# Side-chain swaps in a nanobody against a Theileria protein

The target was the ribosomal protein/NADH dehydrogenase domain-containing protein of Theileria orientalis.

Target sequence: MIHPRRLDRIIHASPLSLKYISKVTLRFSNENKLAKSFVRDYFPLMAHENPHIQFHNKCVENKPEHCVIHLEDGSSRVFNLRFYLYPQQLMQRILDLNDD

Starting nanobody, numbered sequentially along the chain: QVQLQESGGGLVQPGGSLRLSCSASGSISDFIIMGWYRQALGKQRELVANIDEDGIAYYIDSVKGRFTISRDNAKNMVYLQMNSLKPEDTAVYFCNAKRVSGNPRLEDYNYWGQGTQVTVSS

Predicted structure:
Amino acid sequence: MIHPRRLDRIIHASPLSLKYISKVTLRFSNENKLAKSFVRDYFPLMAHENPHIQFHNKCVENKPEHCVIHLEDGSSRVFNLRFYLYPQQLMQRILDLNDD
Amino acid sequence: QVQLQESGGGLVQPGGSLRLSCSASGSISDFIIMGWYRQALGKQRELVANIDEDGIAYYIDSVKGRFTISRDNAKNMVYLQMNSLKPEDTAVYFCNAKRVSGNPRLEDYNYWGQGTQVTVSS
């Protein structure tokens, strides 16, 4: 696992290529600071070099908070937001999908 | 313990229609992605269609315009309406569902039904 500070350096130092991703969806409560930070900071970074990705976020209450990554082959992966303290950790999980 | 059970398969002539159903032993409102896969004899299982919690569907190219996936959370059902069936649609069709995992070692829980046979033959 890449340390959060190291991941930030990698992202800002290189173009972020996410050609394998077609859509990113976040569902979180209004109190989820990690999810709000991810939308604010990481959605623009991902979109900058990847105009093909659709981004969605929605406030939900009393449901598990999650991120769905839809891949270009139609498959998908679901991440439980409860397991992350920093948005960089979620971004690392998303980047790891390229190695599959 | 979630169990998925498919039904609605059968024998149909080319150009015919079938509607597959998938019932779940538990509320499907907790399922983030639900879908249908198929496996033809001697081939690997392939995605056919899936549907997310907002009702947005994805279809592989070979079925676009002919198949429609839908979900009914109140009835705990997922459906695949298959129109204009072709012999190449012959396969065992499996219902699939993904739930948010409570285990930090897993990204999601992935559930499969036992399959229902669809045969398109003249």
């Amino acid at each position: 696992m890449i340390h959060p500070r190291r991941l930030d350096r990698i992202i800002h130092a290189s173009p972020l290529s996410l050609k394998y991703i077609s859509k990113v969806t976040l569902r979180f409560s209004n109190e989820n600071k990690l999810a709000k930070s991810f939308v604010r900071d990481y959605f623009p970074l991902m979109a900058h070099e990847n105009p093909h990705i659709q981004f969605h976020n929605k406030c939900v209450e009393n449901k598990p908070e999650h991120c769905v990554i839809h891949l270009e082959d139609g498959s998908s992966r679901v991440f439980n937001l409860r397991f992350y303290l920093y948005p960089q950790q979620l971004m690392q999980r998303i980047l790891d999908l390229n190695d599959d | 313990q979630v169990q998925l059970q498919e039904s609605g398969g059968g024998l149909v002539q080319p150009g015919g229609s079938l509607r597959l159903s998938c019932s779940a032993s538990g509320s499907i409102s907790d399922f983030i992605i639900m879908g249908w896969y198929r496996q033809a004899l001697g081939k690997q299982r392939e995605l056919v269609a899936n549907i997310d919690e907002d009702g947005i569907a994805y279809y592989i190219d070979s079925v676009k315009g002919r198949f429609t996936i839908s979900r009914d959370n109140a009835k705990n059902m997922v459906y695949l309406q298959m129109n204009s069936l072709k012999p190449e649609d012959t396969a065992v069709y499996f219902c699939n569902a993904k739930r948010v995992s409570g285990n930090p070692r897993l990204e999601d829980y992935n559930y499969w039904g036992q399959g229902t046979q669809v045969t398109v033959s003249s």

All structures and binding changes here were computed by a model, and none was measured at the bench.

## Design 1

Swapping Met34 to Leu in the nanobody's CDR1 was predicted to stabilize the complex. Neither side chain held a lasting contact with the target, so the interface offered no explanation. The Leu34 design became the incumbent.

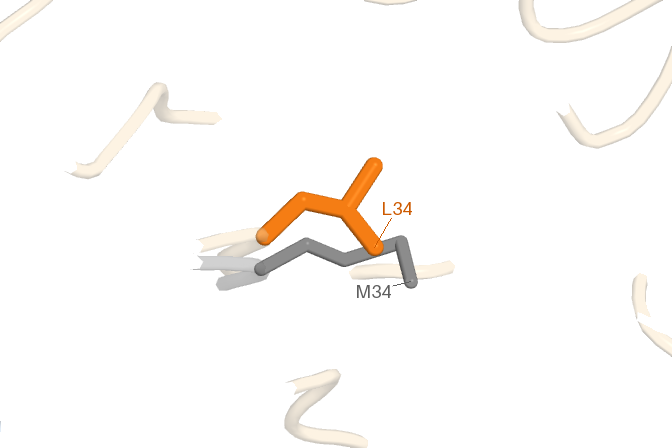
Met34 to Leu, with no target residue near enough to draw; close-ups show old side chains in gray, new ones in orange and target residues in blue. These views use one predicted model apiece and draw its polar contacts as dashes; the text goes by what most predictions agree on, which may be fewer bonds.

## Design 2

Asp54 to Gln and Tyr58 to Gln in CDR2, with Asp108 to Ile in CDR3, made binding far less likely, by the model. No reliable pose emerged. In the incumbent, Asp54 paired with target Arg27, Tyr58 lay against target Asp73 and Gly74, and Asp108 hydrogen-bonded to the target's Val78 backbone. Losing either charge, or the ring, could have mattered.

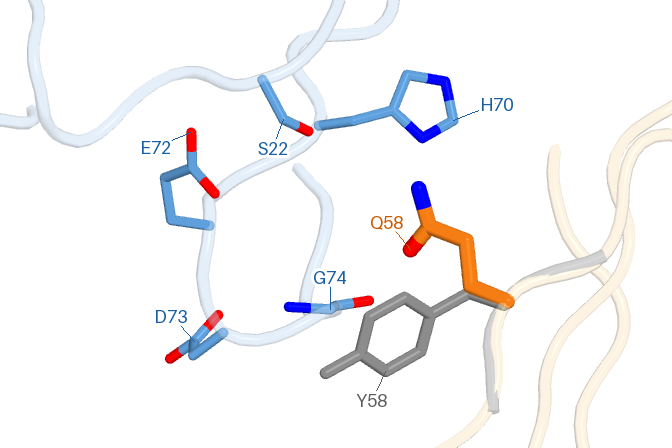
Tyr58 to Gln, overlaid on the incumbent's pose near target His70, Asp73 and Gly74.

## Design 3

Ile32 to His in CDR1, with Lys98 to Gly and Pro104 to Val in CDR3, was computed to be strongly unfavorable. The model could not place this nanobody with confidence. Ile32 had rested on target His66 and Val78, Pro104 on target Phe83, and Lys98 had grazed target Ser76. A polar ring may have suited the Ile32 site poorly, although the glycine could also have loosened CDR3.

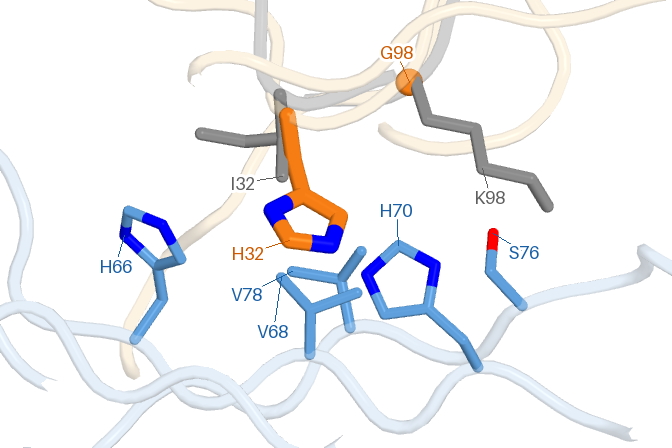
Ile32 to His and Lys98 to Gly, overlaid on the incumbent's pose by target His66, Ser76 and Val78.

## Design 4

Ile56 to Thr in CDR2, with Pro104 to Arg and Glu107 to Asp in CDR3, was predicted to stabilize the complex. Thr56 hydrogen-bonded to target Lys23, which the isoleucine had only brushed, and the nanobody's Asp54 gained a salt bridge to that lysine. Arg104 still leaned on target Phe83 and added a hydrogen bond to its backbone. The shorter Asp107 kept its salt bridges to target Arg77 and Arg93 and its packing on Phe79.

Adding polar bonds while preserving the old contacts probably helped, though no swap could take sole credit. All three passed into the new incumbent.

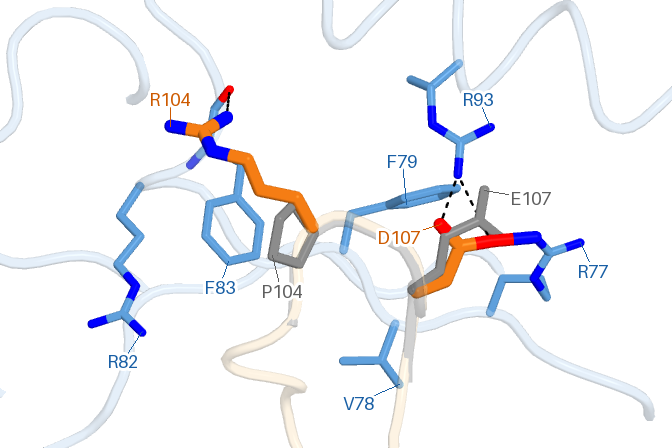
Glu107 to Asp and Pro104 to Arg, with target Arg77, Phe79, Phe83 and Arg93.

## Design 5

Asp108 to Arg in CDR3 left the nanobody less likely to bind, by the model. The arginine traded the hydrogen bond to the target's Val78 backbone for one to the Ser76 backbone, and brought positive charge close to target Arg77. The neighboring Asp107 took over the Val78 bond but lost target Phe79 and Arg93. Repulsion had probably disturbed the loop's fit along this strand, and Asp108 stayed.

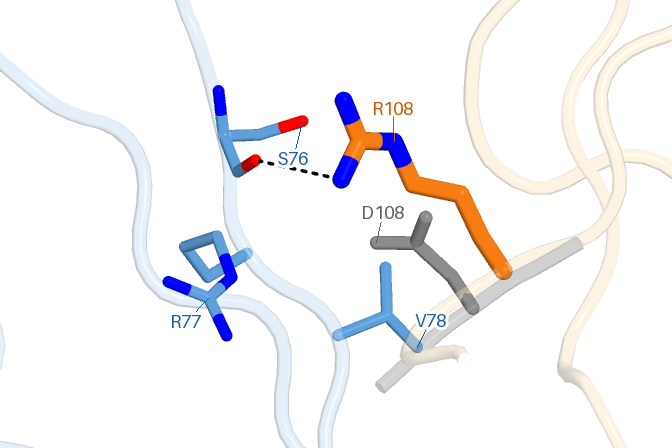
Asp108 to Arg beside target Ser76, Arg77 and Val78.

## Design 6

Glu53 to Trp and Thr56 to Trp in CDR2, with Asp108 to Phe in CDR3, were predicted to destabilize the complex severely. Trp53 spread over the target's strands from Thr25 to His66, and Trp56 packed on target Lys23 and His70. However, both Glu53 and Asp54 lost their salt bridges to target Arg27, and hydrogen bonds to target His66, Lys23 and the Val78 backbone disappeared. Aromatic bulk was apparently a poor substitute for polar pairing.

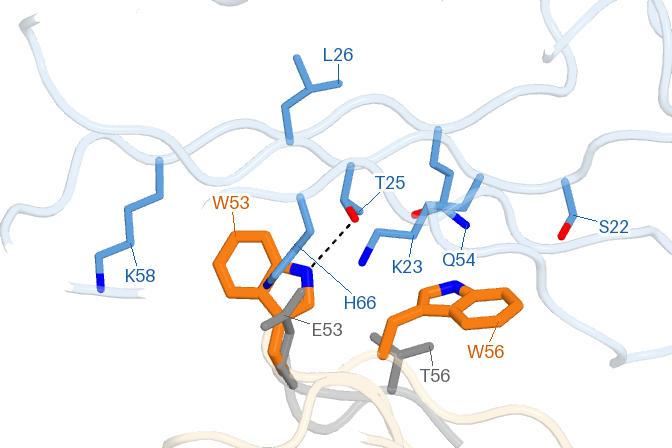
Glu53 to Trp and Thr56 to Trp, with target Lys23, Thr25 and His66.

## Design 7

Ile33 to Thr in CDR1, Asn50 to Phe in CDR2 and Gly102 to Met in CDR3 were together computed to be highly unfavorable. The docking became too uncertain to interpret. Ile33 had touched target Ser76, and Gly102 had skimmed target Asn80, Arg82 and Phe83. Asn50 had hydrogen-bonded to the target's Gly74 backbone, which a phenyl ring cannot do, making that swap one plausible cause.

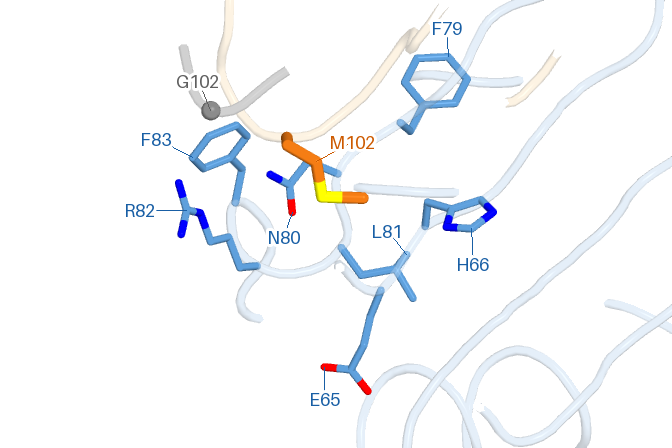
Gly102 to Met, overlaid on the incumbent's pose near target Asn80, Arg82 and Phe83.

## Design 8

Three CDR3 swaps, Gly102 to Glu, Arg105 to Gly and Asp108 to Glu, left predicted stability essentially unchanged. Glu102 formed a salt bridge with target Arg82, Glu108 kept the bond to the target's Val78 backbone, and position 105 stayed out of contact. Elsewhere, the nanobody's Lys98 and Asp107 gained hydrogen bonds, but Asp107 lost its salt bridge to target Arg77 and Arg104 its bond to target Phe83. Gains and losses may have canceled, and the incumbent stood.

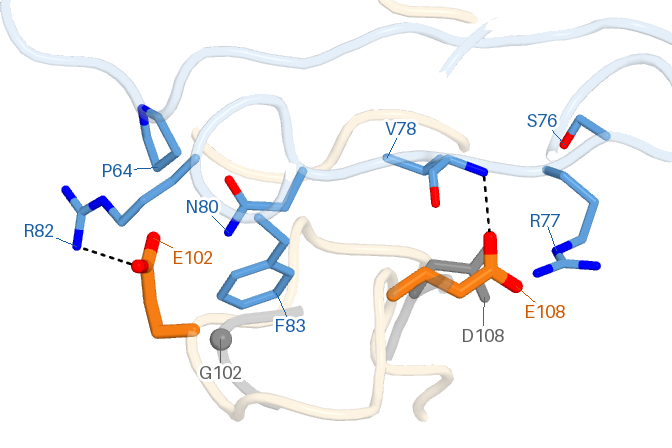
Asp108 to Glu and Gly102 to Glu, with target Arg77, Val78 and Arg82.

## Design 9

With Ile32 to Gln in CDR1, and Gly102 to Trp and Asp107 to Tyr in CDR3, the model rated binding much less likely. It found no convincing arrangement of the chains. Tyrosine lacked the charge with which Asp107 had engaged target Arg77 and Arg93, and glutamine was a polar replacement for an isoleucine resting on target His66, Val68 and Val78. Tryptophan may also have crowded the loop.

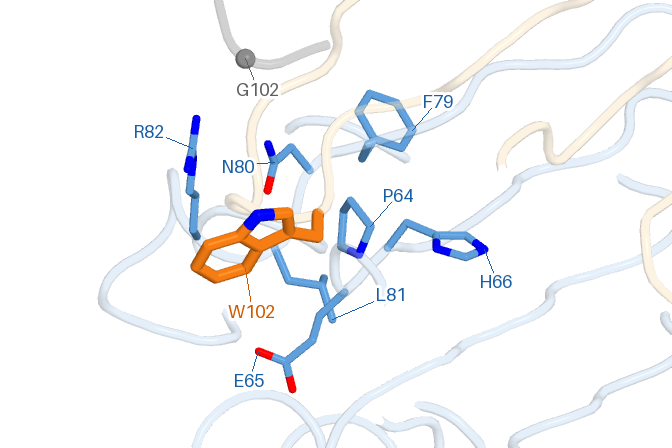
Gly102 to Trp, overlaid on the incumbent's pose near target His66, Asn80 and Arg82.

## Design 10

Glu53 to Asn in CDR2, with Val100 to Tyr and Asp107 to Tyr in CDR3, was predicted to be sharply destabilizing. The resulting pose could not be trusted. The swaps removed acids that had faced target Arg27, Arg77 and Arg93, and put a large ring where valine had fitted against target Pro64, His66 and Asn80. Their separate costs remained unknown.

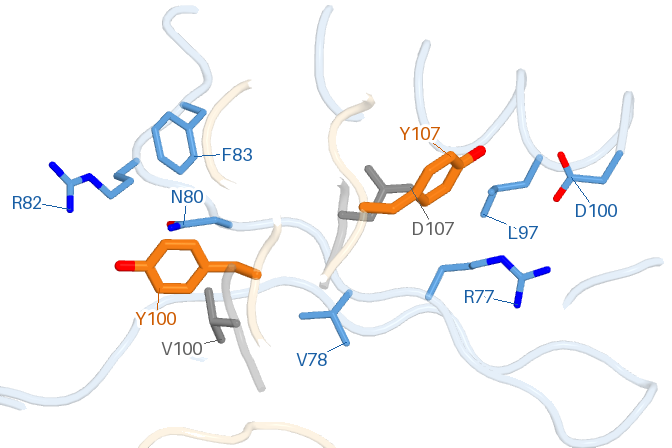
Val100 to Tyr and Asp107 to Tyr, with target Arg77, Val78, Asn80 and Phe83.

## Design 11

Ile32 to Val, Asn50 to Ser and Ser101 to Ile, one in each CDR, were computed to be very unfavorable. No dependable binding mode remained. The shorter side chains may have fallen short of their partners, Val32 of the target's Val68 and Val78 patch and Ser50 of its Gly74 backbone. Ser101 had bonded to target Asn80 through its main chain, so any harm from isoleucine was harder to explain.

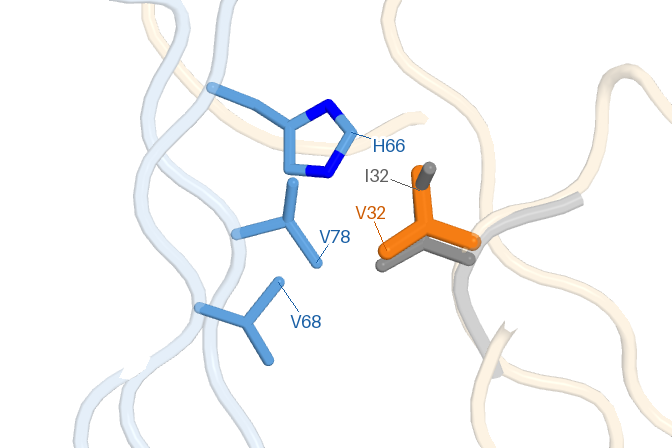
Ile32 to Val beside target His66, Val68 and Val78.

## Design 12

Ser29 to Thr and Ile32 to Ser in CDR1, with Tyr58 to Ile in CDR2, made the nanobody far less likely to bind, by the model. Its position on the target was unresolved. Ser29 had been only marginally in touch with target Lys63. The likelier costs were Ile32's hydrophobic bulk and Tyr58, which had covered the target's Asp73 and Gly74 and hydrogen-bonded to the Asp73 backbone.

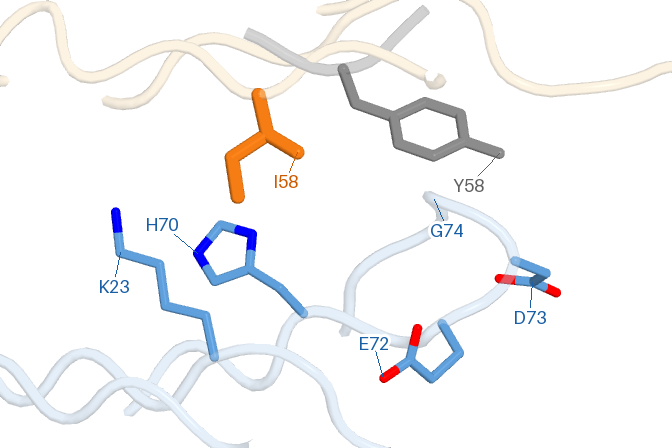
Tyr58 to Ile, with target His70, Asp73 and Gly74.

## Design 13

A large destabilization was predicted for Ser29 to Glu and Ile33 to Arg in CDR1 combined with Thr56 to Ala in CDR2. The model settled on no credible complex. Alanine could not keep Thr56's hydrogen bond to target Lys23, and a long, charged arginine may have fitted badly where Ile33 had met target Ser76. The effect of Glu29 was unclear.

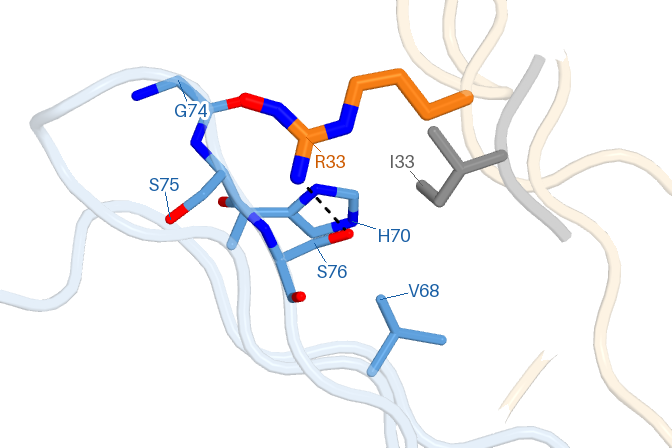
Ile33 to Arg near target Val68, His70 and Ser76.

## Design 14

Arg99 to Thr, Gly102 to Glu and Leu106 to Arg, all in CDR3, were computed to be favorable. Glu102 formed a salt bridge with Arg82 on a target helix, which glycine had scarcely reached. Thr99 came into light contact with target Val78, and position 106 had no stable partner before or after.

The salt bridge was the obvious candidate, but it had also formed in design 8 without a net gain, so the accompanying swaps probably mattered. This design became the incumbent.

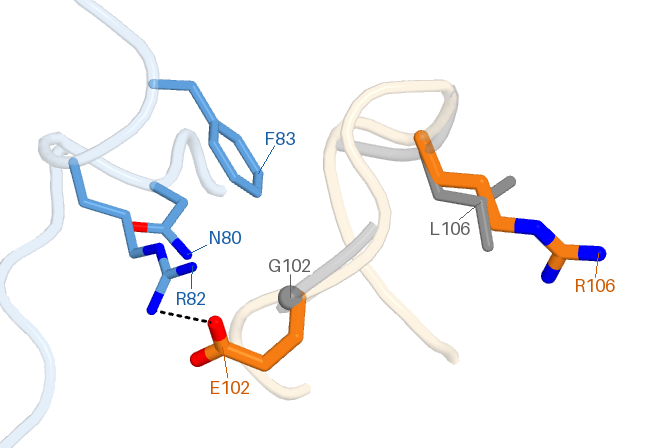
Gly102 to Glu and Leu106 to Arg, with target Asn80, Arg82 and Phe83.

## Design 15

Asp54 to Val and Tyr58 to Trp in CDR2, with Ser101 to Glu in CDR3, were predicted to destabilize the complex greatly. Glu101 gained contacts, including a salt bridge to target Arg93. But Val54 gave up the aspartate's links to target Lys23, Arg27 and His56, and Trp58 kept the packing on target Asp73 without the backbone hydrogen bond. The nanobody's Thr56 and Asp108 lost their hydrogen bonds too. These losses seemed to outweigh the gains at Glu101.

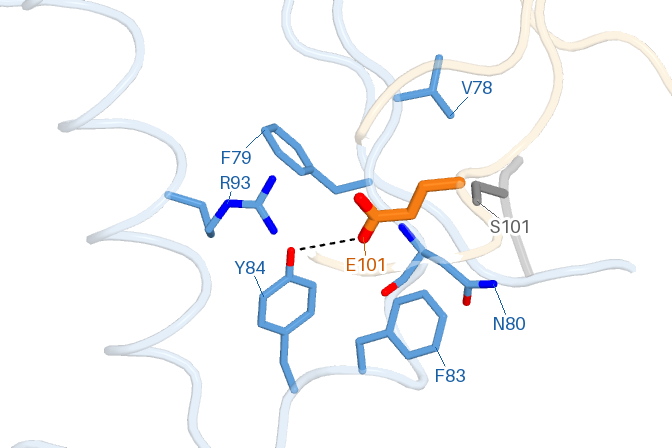
Ser101 to Glu among target Phe79, Asn80, Phe83, Tyr84 and Arg93.

## Design 16

By the model, Glu53 to Val in CDR2 lowered the likelihood of binding. Valine still packed against target Arg27 but could not hydrogen-bond to target His66. Made alone, this swap suggested that the position needed the glutamate's polar tip as well as its carbon stem. Glu53 was retained.

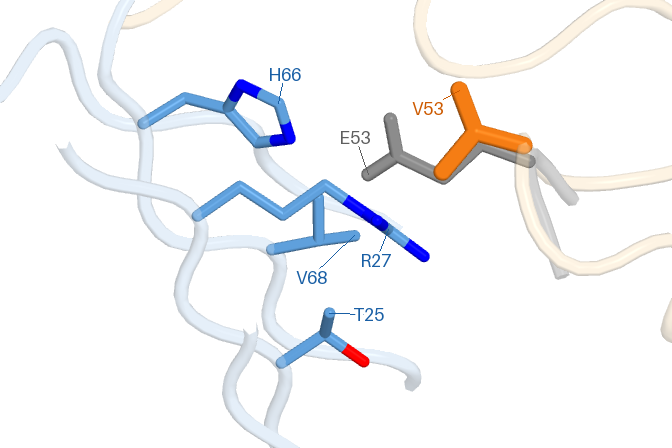
Glu53 to Val, with target Thr25, Arg27 and His66.

## Design 17

Ile32 to Gln in CDR1, with Asp54 to Asn and Tyr58 to Lys in CDR2, was computed to be deeply unfavorable. The predicted placement was too doubtful to read contacts from. Asparagine kept Asp54's shape without its charge, and lysine added positive charge near an already basic part of the target. Either could have hurt, as could losing Ile32's packing on target His66 and Val78.

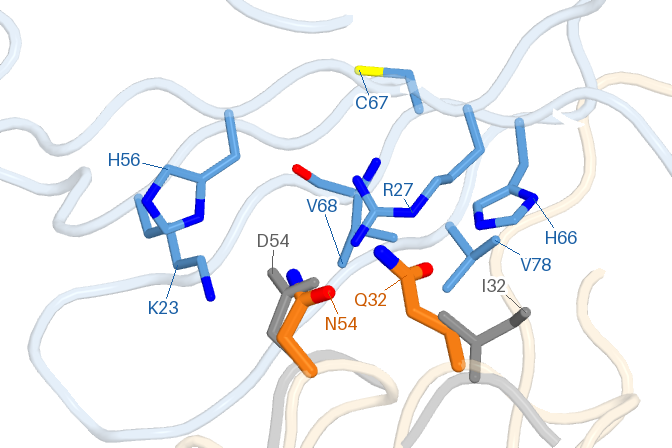
Asp54 to Asn and Ile32 to Gln, overlaid on the incumbent's pose with target Lys23, Arg27, His56, His66 and Val78.

## Design 18

Val100 to Asn in CDR3 was predicted to destabilize the complex. Asparagine hydrogen-bonded to the target's Glu65 backbone and stayed against Asn80, but lost the valine's packing on target Pro64 and His66. A compact nonpolar fit seemed to be worth more here than the new bond, and the incumbent kept Val100.

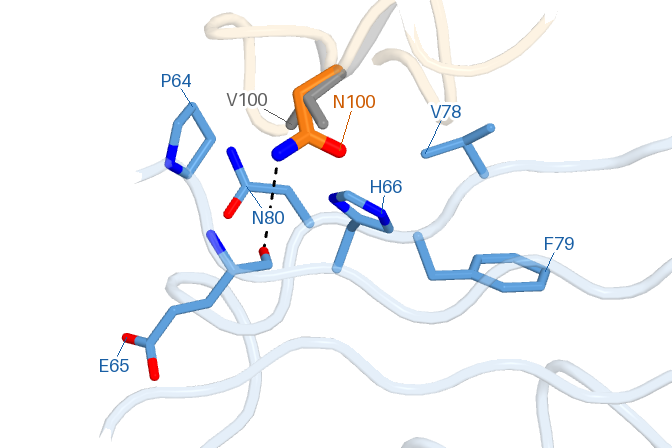
Val100 to Asn, with target Pro64, Glu65, His66 and Asn80.

## Design 19

Tyr109 to Glu in CDR3 was computed to be roughly neutral. Neither residue engaged the target persistently, which was consistent with a position outside the interface. The incumbent was unchanged.

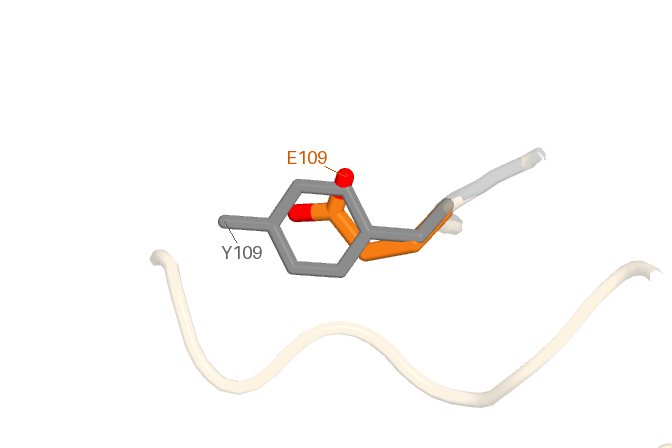
Tyr109 to Glu, with no target residue close enough to be shown.

## The final design and what the target wants

Design 14 was the best overall, carrying Leu34, Thr56, Thr99, Glu102, Arg104, Arg106 and Asp107. By the model, it was far more likely to bind than the starting nanobody, and its interface was predicted with confidence.

Final sequence: QVQLQESGGGLVQPGGSLRLSCSASGSISDFIILGWYRQALGKQRELVANIDEDGTAYYIDSVKGRFTISRDNAKNMVYLQMNSLKPEDTAVYFCNAKTVSENRRRDDYNYWGQGTQVTVSS

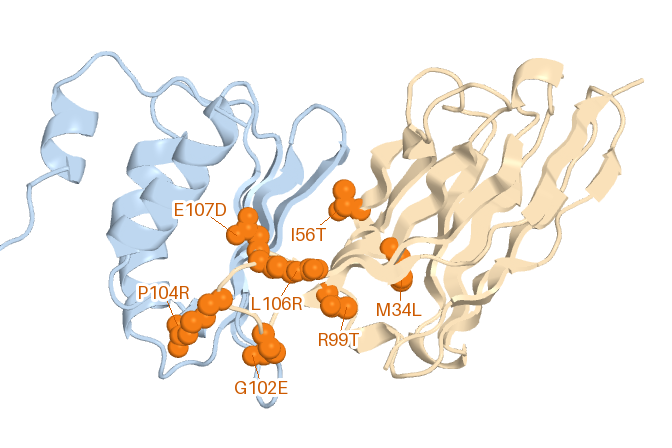
The final complex, with the target in pale blue, the nanobody in pale orange and side chains that differ from the start as orange spheres.

The predictions favored acidic side chains against the target's basic ones. In CDR2, Asp52 and Asp54 met target Lys23, Asp54 also met Arg27, and Glu53 bonded to His66. In CDR3, Glu102 faced target Arg82, and Asp107 bridged Arg77 and Arg93.

They also favored hydrogen-bonding side chains, with Asn50, Tyr58 and Asp108 reaching the target's backbone at Gly74, Asp73 and Val78, and Thr56 reaching its Lys23. Between the charged patches, the preferred residues were modest aliphatic ones: Ile32 on target His66 and Val78, and Val100 on target Pro64 and His66. Proline and arginine at position 104 both packed on target Phe83.

The clearest things to avoid, each computed to be unfavorable alone, were arginine at nanobody position 108, valine at 53 and asparagine at 100. Every design that replaced Ile32, Asn50, Asp54 or Tyr58, or that introduced a bulky aromatic, was predicted to be far less stable, but these swaps always came in groups, so the case against each was weaker.